Engineer: The target is a putative Se/S carrier protein-like domain-containing protein from Clostridia, possibly just one domain of it: MEKIQHYVLFPNHDNGMRLYNELKKLGVWAVIAPTPRSASKCCGISLMIKEEDIEAVQDCVSEHGIEILKIAAVEKDLNPHRDRYC

The starting binder is a nanobody: QVQLVESGGGLVQPGGSLRLSCAASGFSSSRFRFYNMGWFRQAPGQGLEAVAAISGYGGGTYYADSVKGRFTISRDNSKNTLYLQMNSLRAEDTAVYYCAAVPLRRDFSPGNIAYWGQGTLVTVSS

The two are predicted to dock like this:
């Protein structure tokens, strides 16, 4: 569990910022991060979220008509020197 | 606009029970579940006391020490309604009870309350 990081992936930057702002209103932890290559073929930004908030984030996406590609579960890297981001 | 309306208050003898309800309305593009819901009370001449709170998402419940084991908070997200079952009531439970809503991941404290109800009076007296 602690070895898995969840990322919300977006088709564009605008949807990412829209979700970030709505989650901020709710006090929900979200961190803007570069999208890991293992999670997407496309470069861009993503939102890191906690597993406990996945359901609330999904409801927030639906409620506000925000477009996402998926919520990816990515195993955390134990080798910090490798650049694995787009 | 969001409104919270309490009901179920009244006069009851010590040892009795009451069930408070708080009906929430006006959530057009926001969900009731996005709020931690709870109750404050204010006895005559006293400040506000947080009584109980319940999360919209997997967060569990909180109770003030003075009410643990006697009060039970619950919510029905499909009806946008919050409940407080008050059993074994005592004279010191006499207060105006206020329904309150806090954004999901913020602490249940007066400074974080997004919406307040109007209050419902509970009087516990022989």
């Amino acid at each position: 569990m602690e070895k898995i990081q969840h990322y919300v992936l977006f088709p564009n930057h605008d949807n990412g910022m829209r979700l970030y702002n709505e989650l901020k209103k709710l006090g929900v932890w979200a961190v803007i991060a570069p999208t890991p290559r293992s999670a997407s073929k496309c470069c861009g930004i993503s939102l890191m979220i906690k597993e406990e908030d996945i359901e609330a984030v999904q409801d927030c996406v639906s409620e506000h008509g925000i477009e996402i590609l998926k919520i990816a579960a990515v195993e955390k890297d134990l080798n910090p020197h490798r650049d694995r981001y787009c | 606009q969001v409104q919270l309306v309490e009901s179920g208050g009244g006069l009851v003898q010590p040892g009795g029970s009451l069930r408070l309800s708080c009906a929430a309305s006006g959530f057009s593009s926001s969900r009731f579940r996005f709020y931690n819901m709870g109750w404050f009370r204010q006895a005559p001449g006293q400040g506000l006391e947080a009584v109980a709170a319940i999360s919209g998402y997997g967060g569990g419940t909180y109770y003030a020490d003075s009410v643990k084991g006697r009060f039970t908070i619950s919510r029905d997200n499909s009806k946008n309604t919050l409940y407080l079952q008050m059993n074994s009531l005592r004279a010191e439970d006499t207060a105006v009870y206020y329904c309150a809503a806090v954004p999901l991941r913020r602490d249940f404290s007066p400074g974080n309350i997004a919406y307040w109800g109007q209050g419902t009076l509970v009087t516990v007296s022989s």

Where does it sit?

Analyst: It covers a mostly helical site with acidic E52, D53, E55, D59 and E63, nonpolar L26, A56 and C60, basic K24 and K25, and loop residues G27 and V28. The nanobody approaches with its three binding loops, CDR1, CDR2 and CDR3. Numbering is sequential along each chain and follows no antibody scheme. All structures and outcomes here are computed, and none is confirmed by experiment.

Engineer: The first round makes S28->N and S30->G in the binder's CDR1, where both serines graze target E63. What happens?

Analyst: The pair is a large predicted loss, with no reliable pose, so the start remains the running best. Glycine may loosen the loop, or asparagine may fit poorly, but the effects can't be separated.

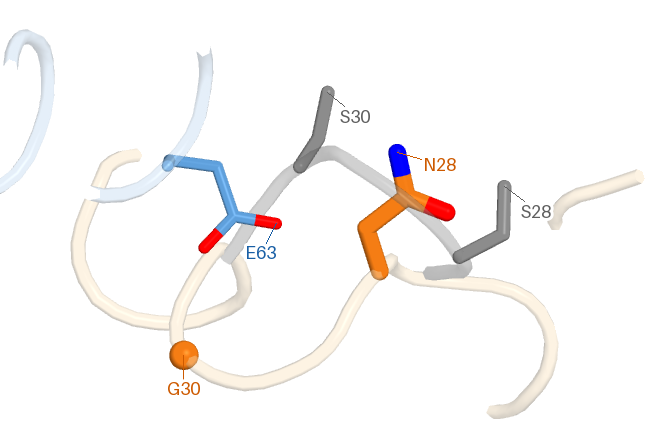
S28->N and S30->G near target E63, overlaid on the earlier pose, with old side chains gray, new ones orange and target residues blue. Dashes in these pictures mark polar contacts in a single prediction; the discussion ignores those that don't recur across predictions.

Engineer: Binder R33 forms a salt bridge with target E55, and binder F34 rests against target L26, D59, C60 and E63. What about R33->N with F34->Y?

Analyst: That comes out far behind in the prediction, and its placement is uncertain. Losing a positive charge beside acids could hurt, as could pushing a hydroxyl into a partly nonpolar patch.

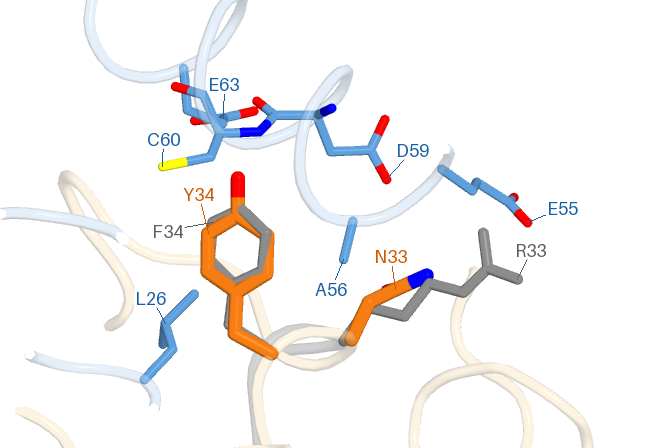
R33->N and F34->Y with target L26, E55, D59, C60 and E63.

Engineer: R31 in CDR1 lies against target E63 and forms a salt bridge with it. How does R31->Q fare?

Analyst: It is a predicted gain and becomes the running best. Q31 only brushes E63, while binder R106 picks up contact with target G27. Giving up the salt bridge may let the nanobody settle better elsewhere.

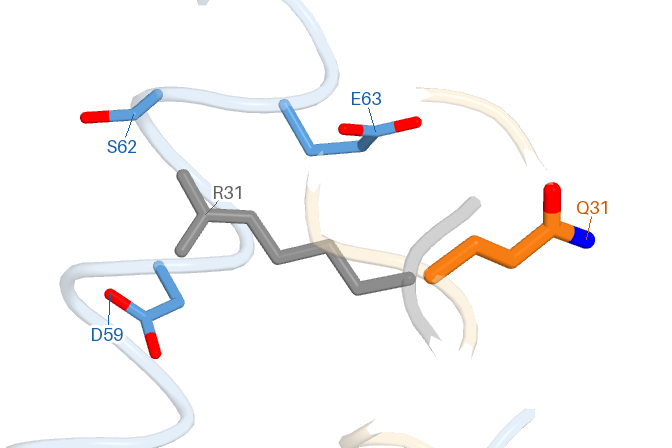
R31->Q with target D59, S62 and E63.

Engineer: Next come F34->N and Y57->R. Besides F34 on its patch around target L26, this changes CDR2's Y57, which lies across target E55, A56 and D59 and hydrogen-bonds to D59.

Analyst: Together they are predicted to destabilize the complex severely, and no dependable pose emerges. Both aromatic rings go at once, and an added positive charge apparently can't replace their packing.

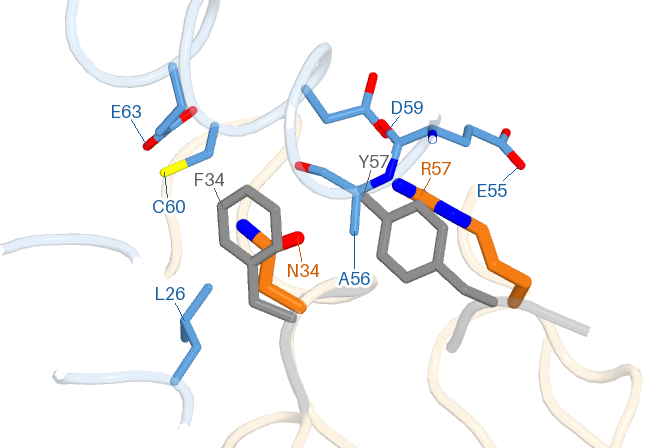
F34->N and Y57->R on the earlier pose, with target L26, E55, A56, D59, C60 and E63.

Engineer: And S29->P, at a CDR1 serine that just reaches target E63?

Analyst: The prediction is essentially unchanged, so S29 stays. Proline makes no lasting target contact, which suggests the serine's light touch contributes little.

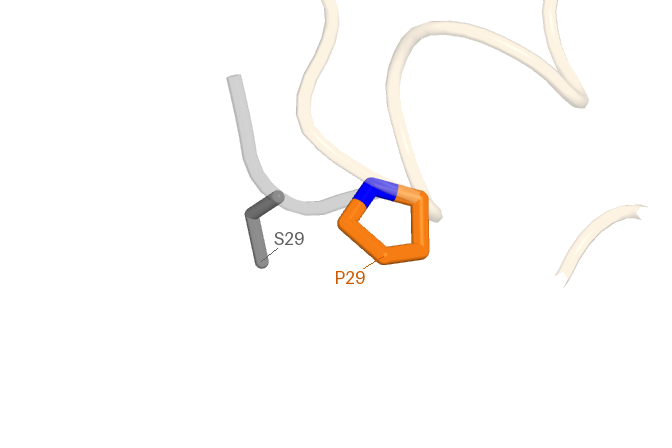
S29->P, with the old binder overlaid on the new pose.

Engineer: In CDR3, R105 makes a backbone-to-backbone hydrogen bond with target L26, lies against G27 and V28, and forms a salt bridge with D53. What does R105->N do?

Analyst: It gives a much poorer predicted binder that can't be placed with confidence. Asparagine is short and neutral, so it probably loses both the reach along the target loop and the charge pairing with D53.

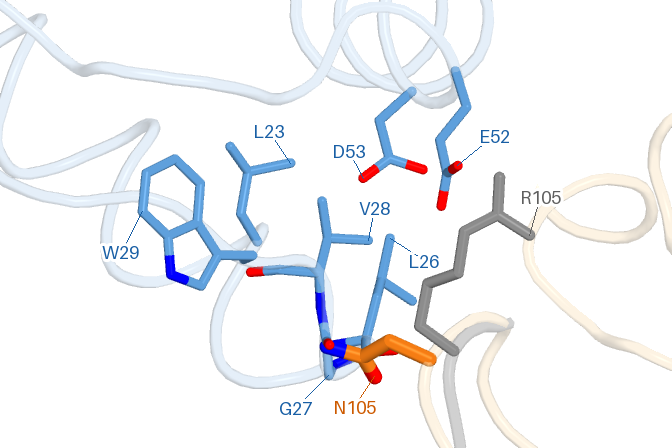
R105->N on the earlier pose, with target L26, G27, V28 and D53.

Engineer: Suppose R105->N comes with R33->H. In the running best, binder R33 pairs with both target E55 and D59.

Analyst: This is computed to be highly unfavorable, again without a trustworthy pose. R105->N is damaging enough alone, so we learn little about the histidine.

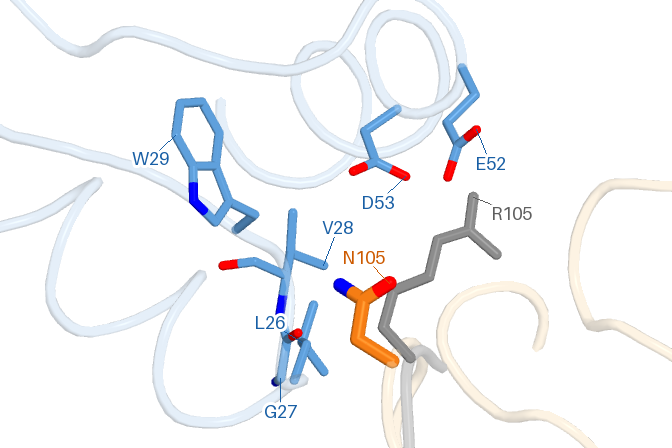
R105->N on the earlier pose, with target G27, V28, E52 and D53.

Engineer: Binder S28 now hydrogen-bonds to target E63. What about S28->I?

Analyst: It comes out behind in the prediction, and serine is kept. Isoleucine only skims E63 and has no hydroxyl to offer the carboxylate, which likely accounts for the cost.

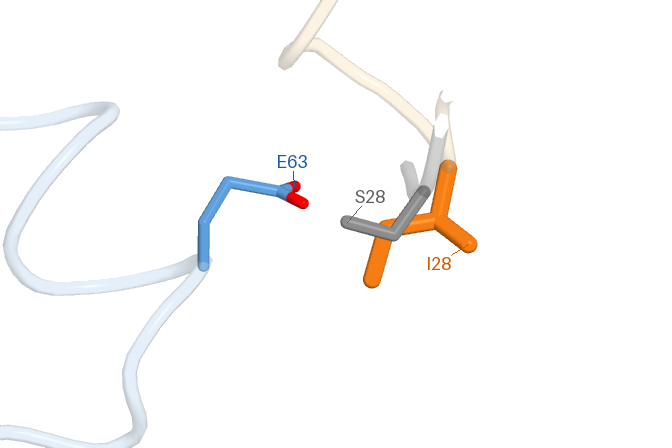
S28->I beside target E63.

Engineer: I113->V trims a CDR3 residue that has no consistent contact with the target. What follows?

Analyst: The variant is a better predicted binder and takes over as the running best. Valine has no consistent contact either, so the contacts don't explain the gain.

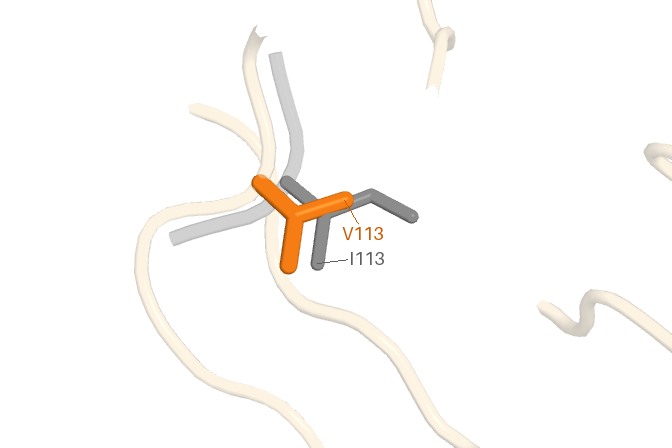
I113->V in the binder.

Engineer: How about Y57->M, replacing the ring that lies on target E55, A56 and D59?

Analyst: A large predicted loss follows, with no credible pose. Methionine is hydrophobic but flexible, and it probably misses both tyrosine's flat face and its hydrogen bond to D59.

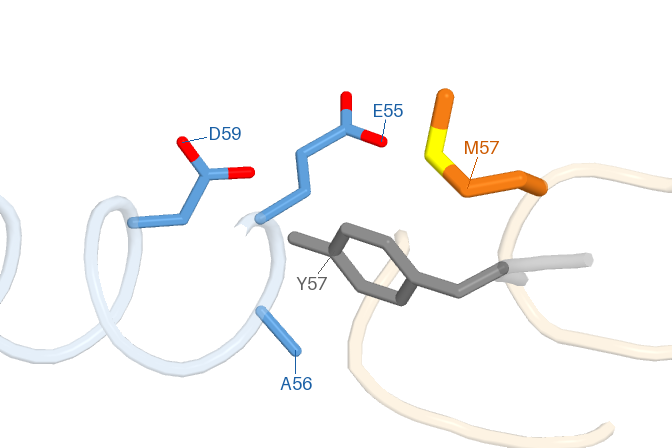
Y57->M on the earlier pose, with target E55, A56 and D59.

Engineer: P103 in CDR3 sits against target L26. What is the effect of P103->Q?

Analyst: It is predicted to destabilize the complex greatly. Glutamine still meets L26 and adds a hydrogen bond to the backbone of target K25, but the pose shifts. Proline's rigidity may hold CDR3 in a shape worth more than that new bond.

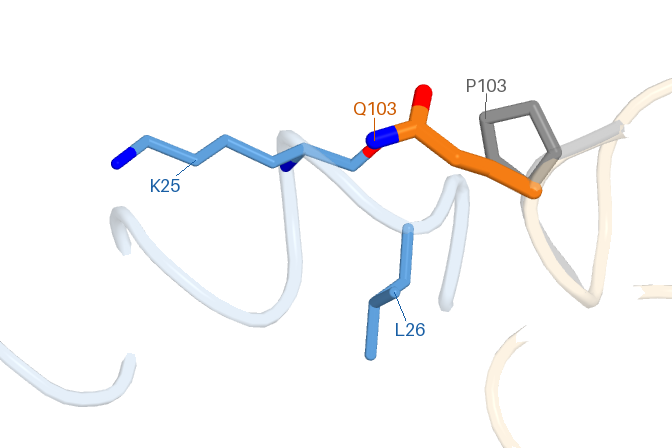
P103->Q with target K25 and L26.

Engineer: Now take Q31->R with Y57->K. The glutamine grazes target E63, and the tyrosine hydrogen-bonds to target D59.

Analyst: The pair comes out far behind in the prediction and has no settled pose. The starting design holds a pose with R31, so suspicion falls on the lysine, though this round doesn't isolate it.

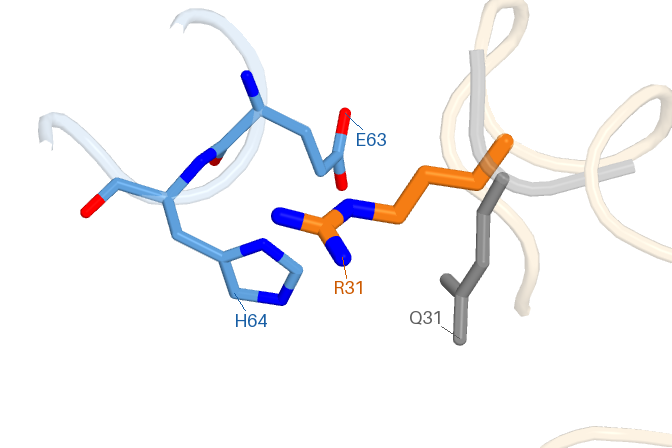
Q31->R on the earlier pose, with target E63 and H64.

Engineer: What about S30->N with R105->H? The serine lightly touches target D59 and E63, while the arginine spans target L26 to V28 and pairs with D53.

Analyst: That is computed to be strongly unfavorable. N30 contacts both acids, with hydrogen bonds to D59's backbone and from its own backbone to E63. H105 stays against G27 and V28, but trades the D53 salt bridge for a hydrogen bond and drops the backbone bond to L26. Binder P103 also loses target L26, and binder R106 loses target K24 and G27. The loosened CDR3 plausibly outweighs the new CDR1 contacts.

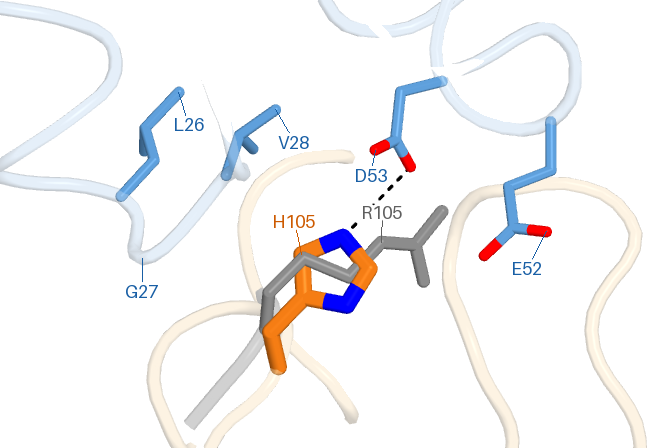
R105->H with target L26, G27, V28 and D53.

Engineer: The next round changes that same serine with S30->T and adds N36->T, at a CDR1 position with no stable target contact.

Analyst: The combination is predicted to stabilize the complex, and both mutations join the running best. T30 nestles against target D59 and E63, binder Q31 now lies against E63 and hydrogen-bonds to it, and T36 still lacks a stable contact. Threonine's extra methyl may tighten this edge, but an indirect effect of T36 is also possible.

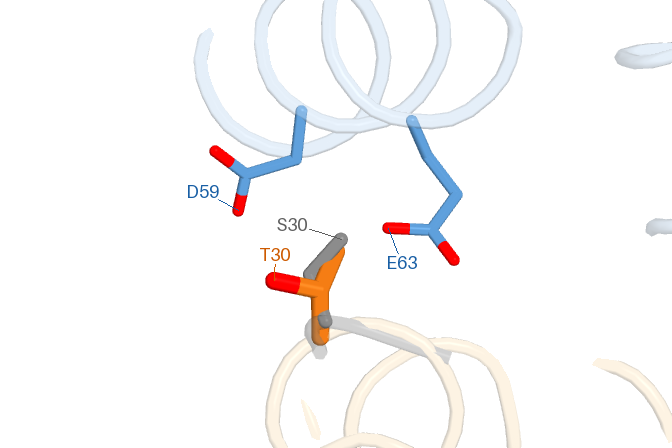
S30->T with target D59 and E63.

Engineer: Then T30->S removes that methyl beside target D59 and E63, together with L104->R in CDR3. The leucine makes glancing contact with target L26, V28 and A56.

Analyst: This is a far poorer predicted binder, with no clear placement. Earlier designs hold a pose with S30, so I suspect the bulky, charged arginine beside nonpolar residues, although neither mutation is tested alone.

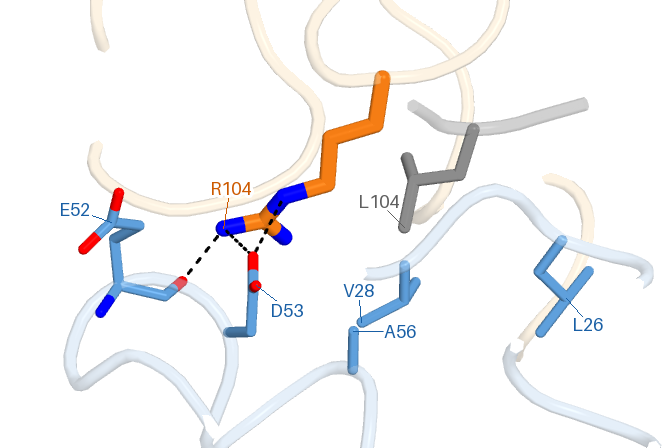
L104->R with target L26, V28, E52, D53 and A56.

Engineer: Y57->F keeps the ring and removes the hydroxyl from the residue that hydrogen-bonds to target D59. How does it compare?

Analyst: It is a large predicted loss. The ring still covers target E55, A56 and D59, but the hydrogen bond is gone. Binder T30 exchanges its packing for a hydrogen bond to target E63, and binder Q31 loses its own bond to E63. The hydroxyl seems to help position the binder beyond CDR2 itself.

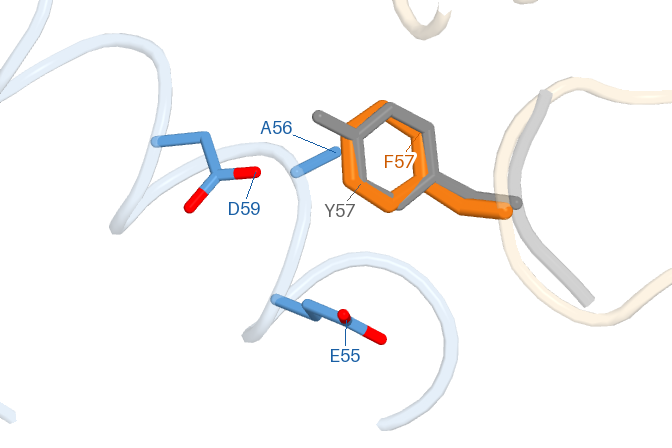
Y57->F with target E55, A56 and D59.

Engineer: Binder F34 touches target L26 and C60 as well as acidic D59 and E63. What does F34->R give?

Analyst: It is computed to be very unfavorable, leaving the pose unresolved. Despite the nearby acids, this spot probably needs a nonpolar surface against L26 and C60.

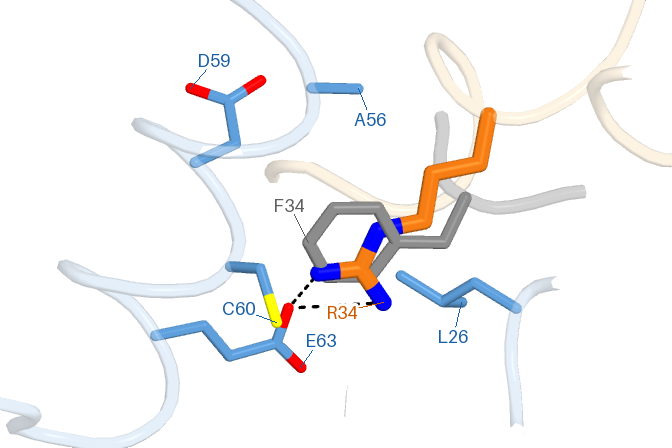
F34->R with target L26, A56, D59, C60 and E63.

Engineer: And Q31->S, now that the glutamine rests on target E63 and hydrogen-bonds to it?

Analyst: The two come out about level in the prediction, so Q31 stays. Serine hardly reaches E63, which suggests that this hydrogen bond is dispensable.

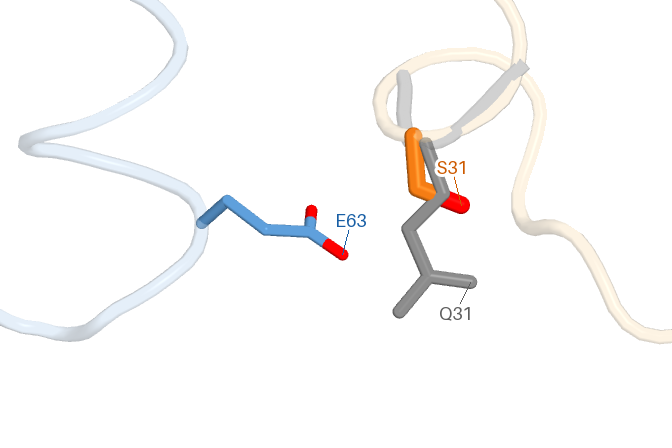
Q31->S beside target E63.

Engineer: What about F34->P, at the ring contacting target L26, D59, C60 and E63?

Analyst: The predicted loss is large, and there is no convincing pose. Proline likely can't fill the ring's space and may also distort the CDR1 backbone.

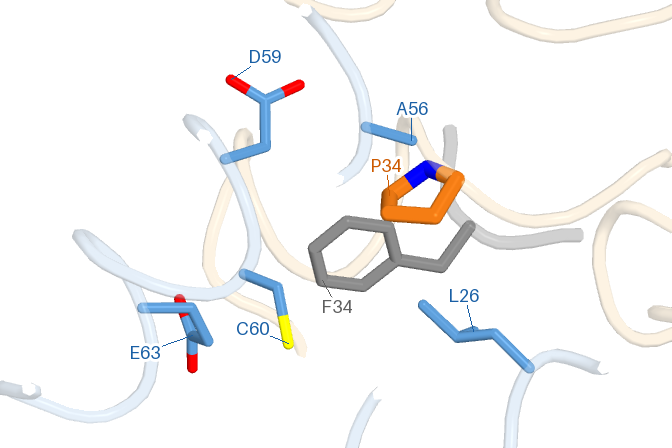
F34->P with target L26, A56, D59, C60 and E63.

Engineer: Which design ranks highest overall?

Analyst: The one carrying S30->T, R31->Q, N36->T and I113->V. It is a far better predicted binder than the start, with a confidently modelled interface: QVQLVESGGGLVQPGGSLRLSCAASGFSSTQFRFYTMGWFRQAPGQGLEAVAAISGYGGGTYYADSVKGRFTISRDNSKNTLYLQMNSLRAEDTAVYYCAAVPLRRDFSPGNVAYWGQGTLVTVSS

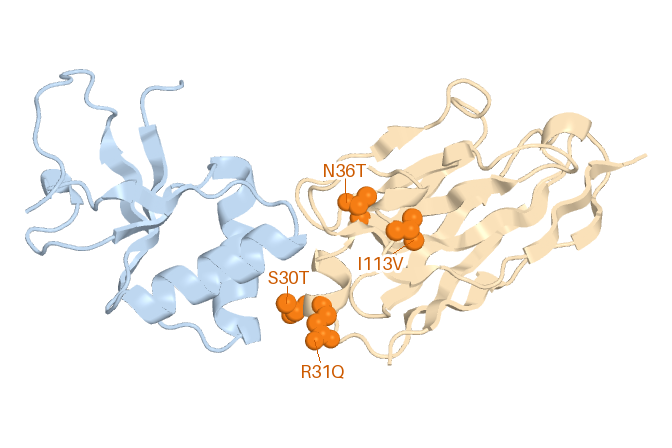
The final complex, with the target pale blue, the binder pale orange and side chains that differ from the start as orange spheres.

Engineer: So what does this target want from a binder?

Analyst: The predictions favor an anchor in each loop. In CDR1 it is the nonpolar ring of F34 against target L26 and C60. In CDR2 it is Y57, with its ring over target E55 and A56 and its hydroxyl available to D59. In CDR3 it is the long, positive R105, following the target loop and pairing with D53, supported by a rigid P103 against target L26.

Binder R33 pairs with target E55 and D59, and binder R106 bonds to the backbone of target K24, though neither is tested alone. Near target E63, the predictions favor neutral polar side chains on the binder: serine at 28, threonine at 30 in company with T36, and glutamine or serine at 31. They also prefer valine to isoleucine at 113, for reasons the contacts don't reveal.

They argue against trading an anchor for an extra hydrogen bond, and against adding positive charge simply because the site is acidic. Every variant that puts arginine or lysine at binder position 34, 57 or 104 comes out far behind in the prediction.